An alanine on one of the target's helices lies at the heart of this site, its lone methyl group surrounded by binder side chains. The target is a tetratricopeptide repeat protein from Actinomycetes, possibly a single domain of it, and the binder is a 63-residue minibinder. Every structure and every change in binding here comes from calculation, not experiment.

Target sequence: MIQGQDCSFDSSGNDPGRPHGDVYDWFQRGSRLLKEGSPAAAAALLERAAEAEPESRSIREALARAQFNSRQYARAVDSFRLIVAANPTEDYAYFGLGLSLWRTGDMEAAQEPLAIAVAMRPDQRHYVSALNSVRATLRARRAS

Starting binder: MSNGSPEETLEQYRAALRNLEIQRRLVFAKARGAPESSLADLDEVFASHHERIVRRYVYGEPD

The two are predicted to dock like this:
Amino acid sequence: MIQGQDCSFDSSGNDPGRPHGDVYDWFQRGSRLLKEGSPAAAAALLERAAEAEPESRSIREALARAQFNSRQYARAVDSFRLIVAANPTEDYAYFGLGLSLWRTGDMEAAQEPLAIAVAMRPDQRHYVSALNSVRATLRARRAS
Amino acid sequence: MSNGSPEETLEQYRAALRNLEIQRRLVFAKARGAPESSLADLDEVFASHHERIVRRYVYGEPD
Repeated sequence: MIQGQDCSFDSSGNDPGRPHGDVYDWFQRGSRLLKEGSPAAAAALLERAAEAEPESRSIREALARAQFNSRQYARAVDSFRLIVAANPTEDYAYFGLGLSLWRTGDMEAAQEPLAIAVAMRPDQRHYVSALNSVRATLRARRAS
Repeated sequence: MSNGSPEETLEQYRAALRNLEIQRRLVFAKARGAPESSLADLDEVFASHHERIVRRYVYGEPD
């Protein structure tokens, strides 16, 4: 070992992945926290990453999931709206938007993204179930 | 956007309609082969969105 140094600088200096440095670290750590069941902590890191790279699809997707899983439903609505606006064919993002709107209590608004998700992937049983549940609840409110 | 000049508001309205049409085409292409009831749902979704754009930009209503 060269004076106690092996190319350790090279490991750090050989990380060519991120021009901003901290953004990639925040994304990786946030994604790990989300996978490990710490969604509130994940959302905090992923929010910083999204502010630094607001057009990153992968960061926005991870942030939206972290916000939903940490019960930040109004913020998850905003994040999923950005995803579907930039990526109009992402069925999971319409589903996430619909669930988030449902959790904020806006069931009327939840129907539209859920209907889109179902039309794109009618094979996804949980999409169909969510749409049916929202519609059944709205129908029950009219009958009561 | 609601604070813009009349010319800016008209451009925002046209852009909103253009973006809606782009979204509609992509969504229907992705939903090709969906059941007729699902396709009818999509028609209603995009008709409702169009109406909200008109209310927002033509009549100045909040969304």

That alanine is A119, which forms a nonpolar patch with the target's I116 and M120. Around it lie the charged E112 and R135, the aromatic Y94, and loop residues P88, T89 and P122. Below, positions up to 63 are the binder's and higher ones the target's. Each candidate is made from, and compared with, the best design so far: the incumbent.

What does Q23->M do in the binder's first helix?

Prediction: The modelled interaction gets much weaker. Q23 hydrogen-bonds to the target's Y94, whereas the methionine candidate has no reliable pose. Methionine cannot replace the amide's hydrogen bonding, which may be the reason.

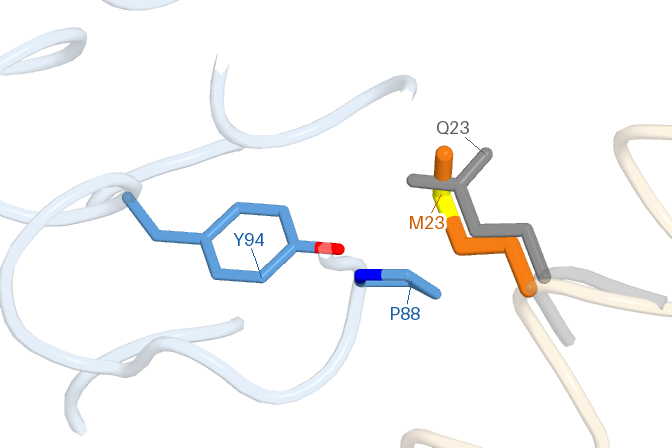
Q23->M near P88 and Y94, with the old side chain gray, the new one orange and target residues blue. The close-ups each come from a single predicted structure, whose polar contacts are dashed; the discussion ignores those that don't recur across predictions.

How does R52->Y fare in the second helix?

Prediction: It is strongly disfavored by the calculation. R52 forms a salt bridge with the target's E112. Tyrosine has no positive charge to offer that carboxylate, and no convincing complex emerges.

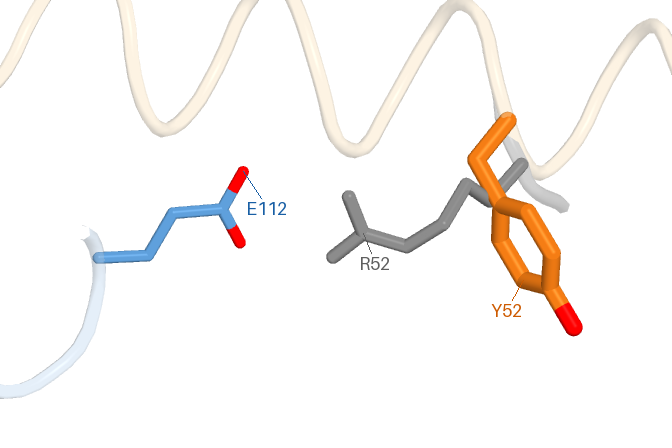
R52->Y beside the target's E112.

What about A31->P, V45->A and R52->I together?

Prediction: They are expected to hurt badly, leaving the binder's placement uncertain. In the incumbent, A31 rests on A119, V45 meets E112 and I116, and R52 pairs with E112. Proline can disrupt a helix, alanine covers less surface and isoleucine is uncharged, so any could contribute.

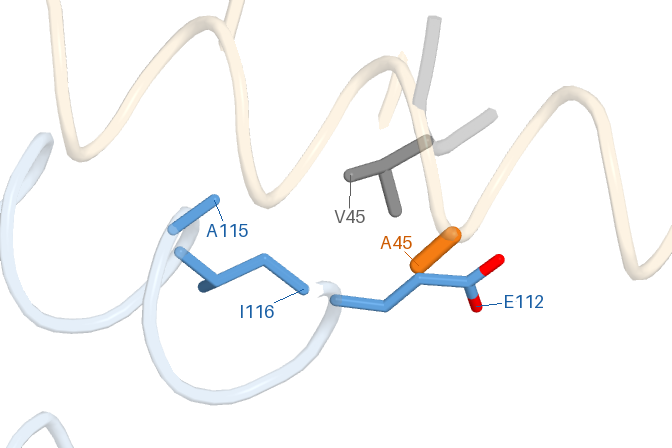
V45->A overlaid on the earlier pose, with the target's E112, A115 and I116.

And A31->M on its own, in the first helix?

Prediction: The calculation strongly disfavors it. The alanine-to-alanine contact with A119 gives way to no dependable pose. Two methyl groups allow a close approach, which a long side chain probably obstructs.

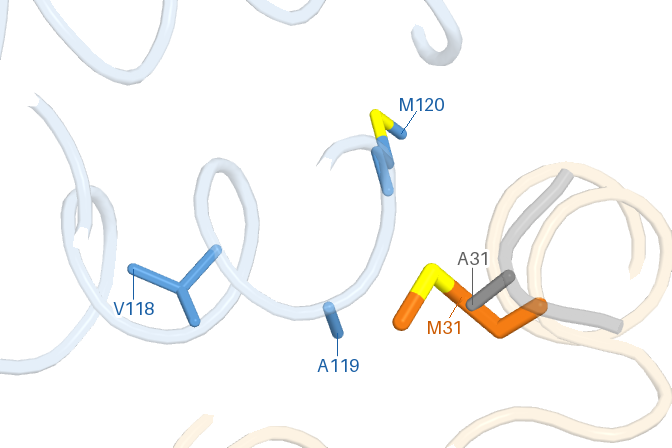
A31->M overlaid on the earlier pose, with the target's V118, A119 and M120.

What follows from combining R14->L, Q23->R and S38->D?

Prediction: A much weaker modelled interaction, with no settled pose. R14 has no lasting target contact, Q23 bonds to Y94, and S38 lies against A119. Aspartate may be unwelcome beside that nonpolar surface, but this candidate cannot separate the mutations.

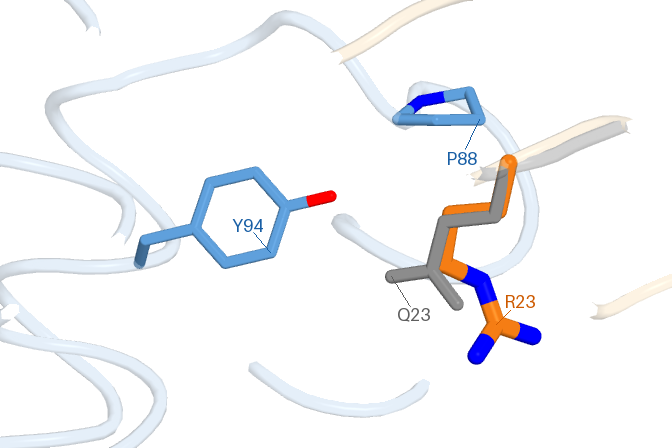
Q23->R overlaid on the earlier pose, with the target's P88 and Y94.

What if Q23->R is made alone?

Prediction: The modelled interaction gets stronger, and this candidate becomes the incumbent. Glutamine's hydrogen bond to Y94 is replaced by contact with P88. Arginine's long stem can plausibly lie against the proline ring while keeping the polar tip that methionine lacks. The preceding loss therefore seems to require R14->L, S38->D or both.

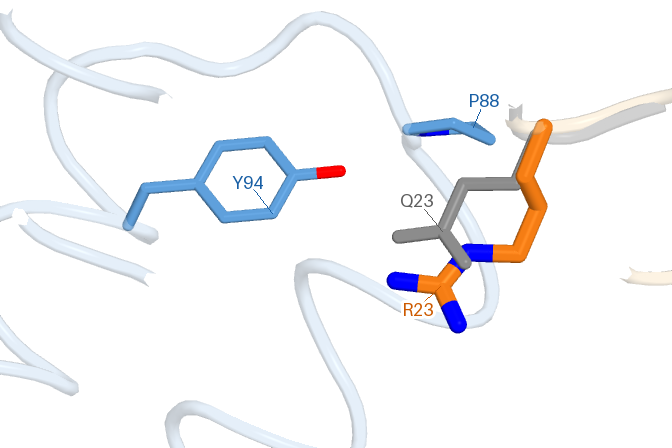
Q23->R beside the target's P88 and Y94.

How do R23->Y, L26->I and A31->P work out in the first helix?

Prediction: This set is expected to hurt severely, and the binder finds no clear position. R23 and L26 both lean on P88 in the incumbent, and A31 on A119. Reshaping the P88 contact and putting proline in the helix are both plausible causes.

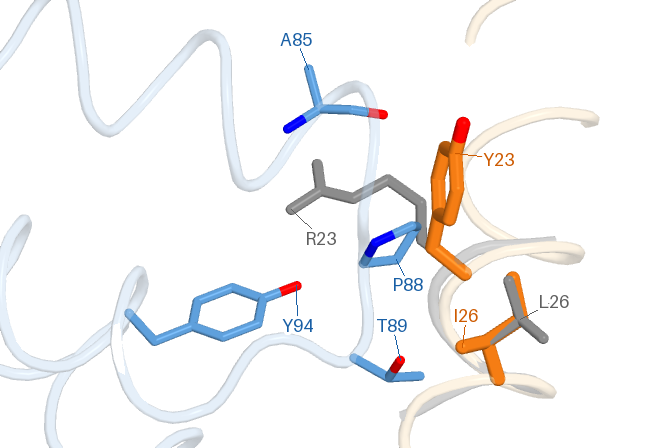
R23->Y and L26->I overlaid on the earlier pose, with the target's A85, P88, T89 and Y94.

What comes of A31->F with D41->L and L42->V?

Prediction: The combination is heavily disfavored by the calculation, which yields no trustworthy pose. It puts a ring where A31 meets A119, removes the charge that pairs D41 with R135, and shortens L42, which covers I116 and A119. Their separate effects are unknown.

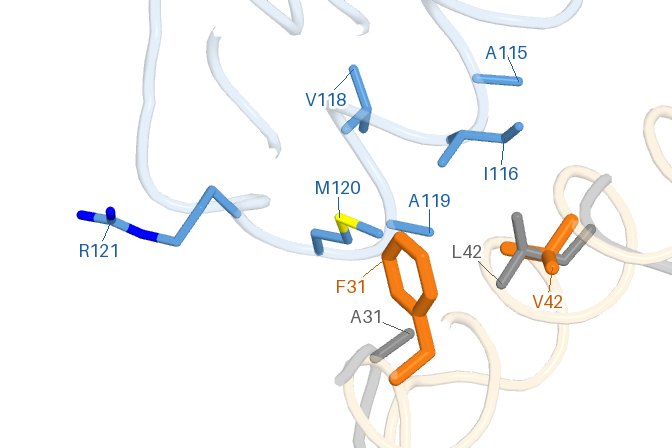
A31->F and L42->V overlaid on the earlier pose, with target residues including I116, A119 and M120.

Does V45->I, one extra carbon in the second helix, matter?

Prediction: It is expected to help, and the incumbent now carries R23 and I45. Isoleucine touches E112 and I116 just as valine does. Elsewhere, R23 gains a hydrogen bond to the A85 backbone, K30 a salt bridge with D91, and D41 a contact with A115. Fuller packing may settle the whole binder more snugly.

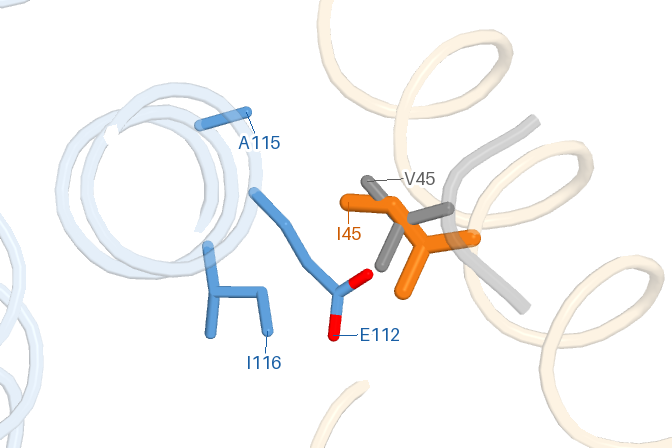
V45->I with the target's E112, A115 and I116.

What is the effect of R52->H?

Prediction: The modelled interaction is essentially unchanged, so the incumbent stays. In this background R52 only grazes E112, and histidine makes no persistent contact. There is apparently little to lose, perhaps because the binder's H49 is already hydrogen-bonded to E112.

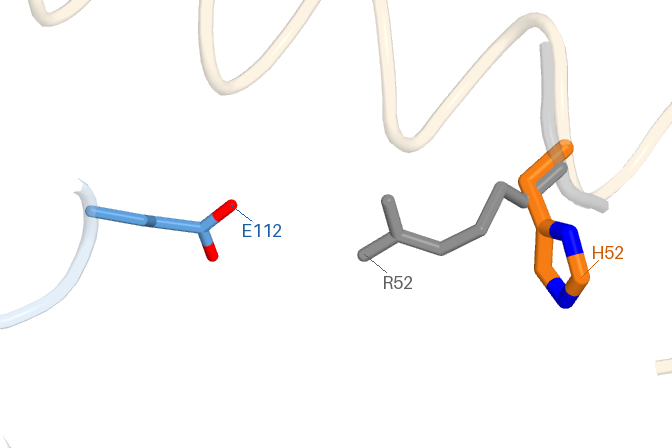
R52->H beside the target's E112.

What about A34->Q, in the loop between the helices?

Prediction: The modelled interaction weakens sharply. A34 nestles against A119, while the glutamine candidate has no credible pose. A longer, polar side chain probably suits this close nonpolar contact poorly.

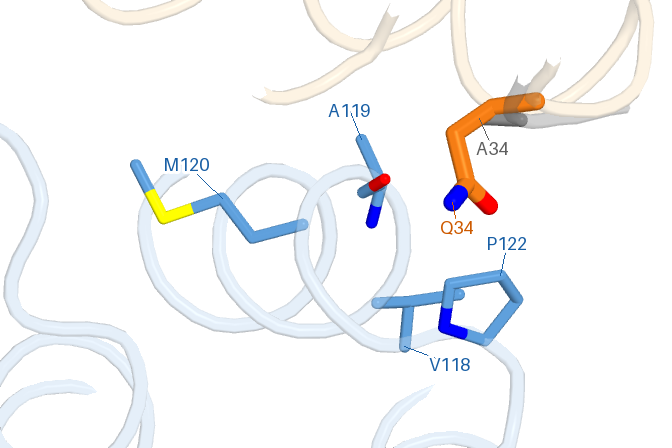
A34->Q overlaid on the earlier pose, with the target's V118, A119, M120 and P122.

How does the binder respond to I22->E, V27->I and S38->L?

Prediction: The calculation disfavors them, and the incumbent stands. Position 22 makes no regular contact either way. I27 adds I116 to valine's contact with M120, and L38 adds V118 to serine's contact with A119. However, A34 loses A119 and D41 loses A115. Leucine may be wedging its neighbors away, though it is not tested alone.

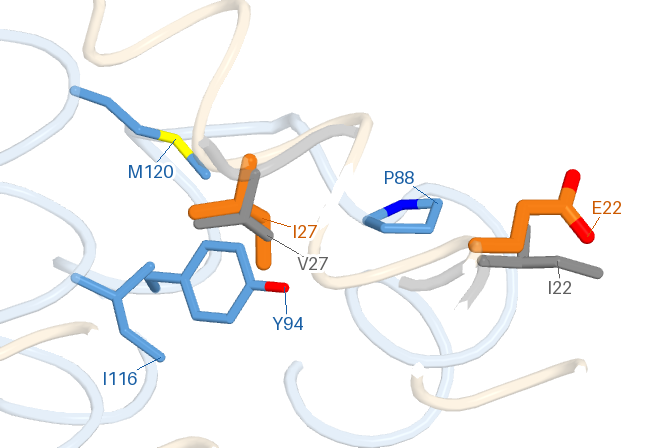
V27->I and I22->E with the target's P88, Y94, I116 and M120.

And V27->I accompanied by E11->R and H49->M?

Prediction: This candidate is favored by the calculation and takes over as incumbent with all three mutations. I27 again reaches both I116 and M120. M49 lies against E112 without histidine's hydrogen bond, position 11 has no stable contact before or after, and R23 loses its bond to A85. Better nonpolar coverage is a reasonable explanation, but no single mutation can claim the credit.

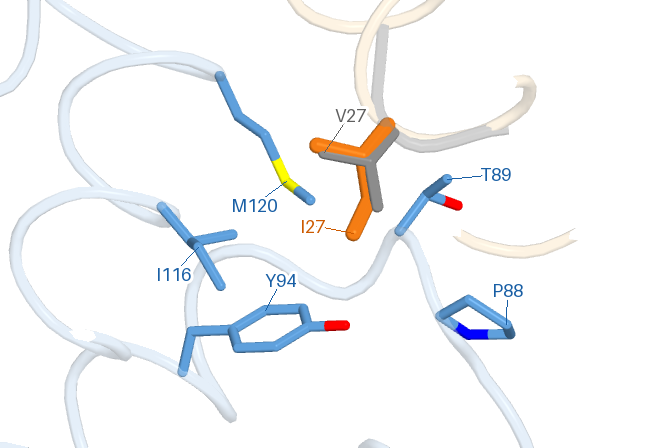
V27->I with the target's P88, T89, Y94, I116 and M120.

What happens with A31->Y?

Prediction: It is expected to hurt greatly. Tyrosine leaves alanine's partner A119, touching T89 and M120 and hydrogen-bonding to the T89 backbone. I27 gains T89 and I45 gains A115, but I27 loses I116, and K30 loses both D91 and M120. The ring seems to force a poorer fit despite its new contacts, consistent with the methionine result here.

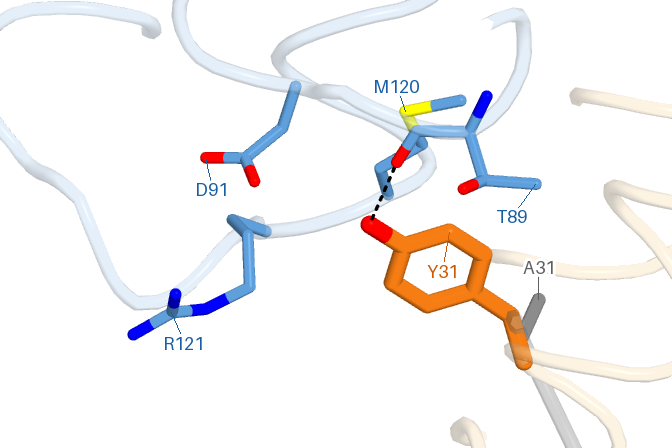
A31->Y with the old binder overlaid on the new pose, near the target's T89, D91, M120 and R121.

How does R52->Y fare in the present incumbent?

Prediction: The modelled interaction gets weaker. R52 forms a salt bridge with E112 in this design; tyrosine makes no lasting contact, and M49 also slips off E112. Replacing arginine appears costly when that bridge is present, which would explain why histidine is tolerated when it is absent.

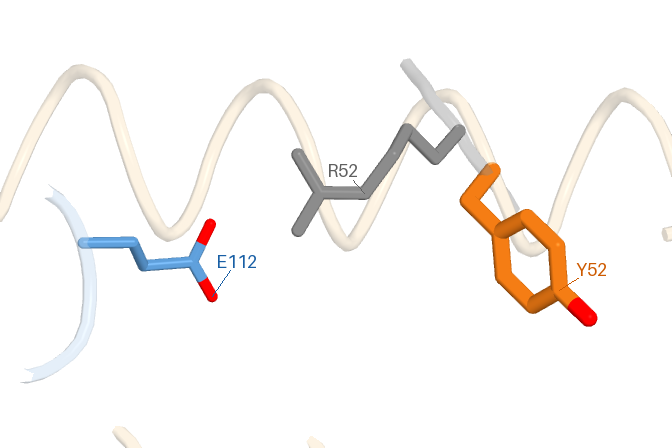
R52->Y near the target's E112.

What does P35->A do in the connecting loop?

Prediction: It is expected to make little difference, and the incumbent is kept. Proline's contact with P122 disappears, as do K30's hydrogen bond to the T89 backbone and its salt bridge with D91. The contacts do not explain why these losses cost so little.

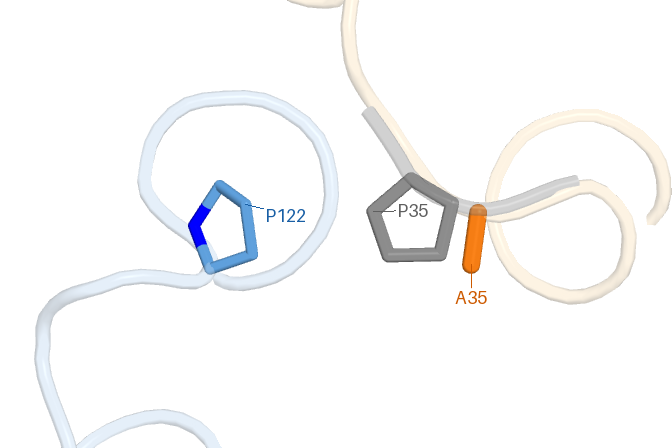
P35->A beside the target's P122.

The best design overall carries E11->R, Q23->R, V27->I, V45->I and H49->M. Its predicted binding is much stronger than the starting binder's, and its interface is modelled with confidence.

Final binder: MSNGSPEETLRQYRAALRNLEIRRRLIFAKARGAPESSLADLDEIFASMHERIVRRYVYGEPD

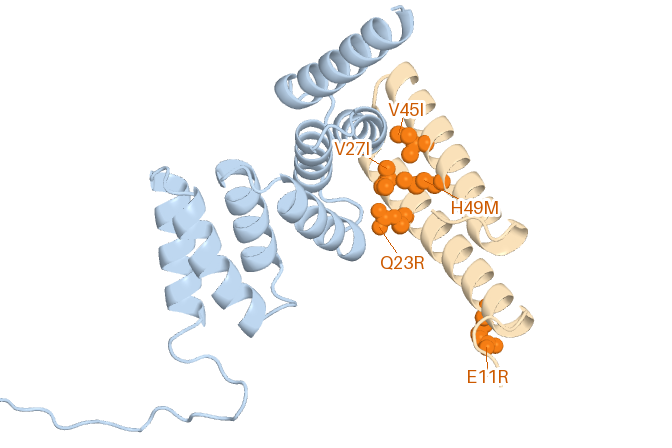
The final complex, target pale blue and binder pale orange, with side chains that differ from the start as orange spheres.

What, then, does this target want? The predictions favor small residues around its A119, especially alanine at binder positions 31 and 34, with serine retained at 38. Larger aliphatic side chains cover the rest of the patch: I27 on I116 and M120, L42 on I116 and A119, and I45 on I116 and E112. Of these, only I45 shows a predicted benefit in isolation.

At the edge, they favor a long, polar-tipped arginine at 23, which joins L26 on P88 and, in the final model, hydrogen-bonds to Y94 and the V84 backbone. The best design also pairs K30 with D91, D41 with R135, and R52 with E112, where M49 adds packing; proline at 35 appears optional. The calculations argue against bulk at 31 or 34, methionine at 23, and giving up R52 while it bridges to E112.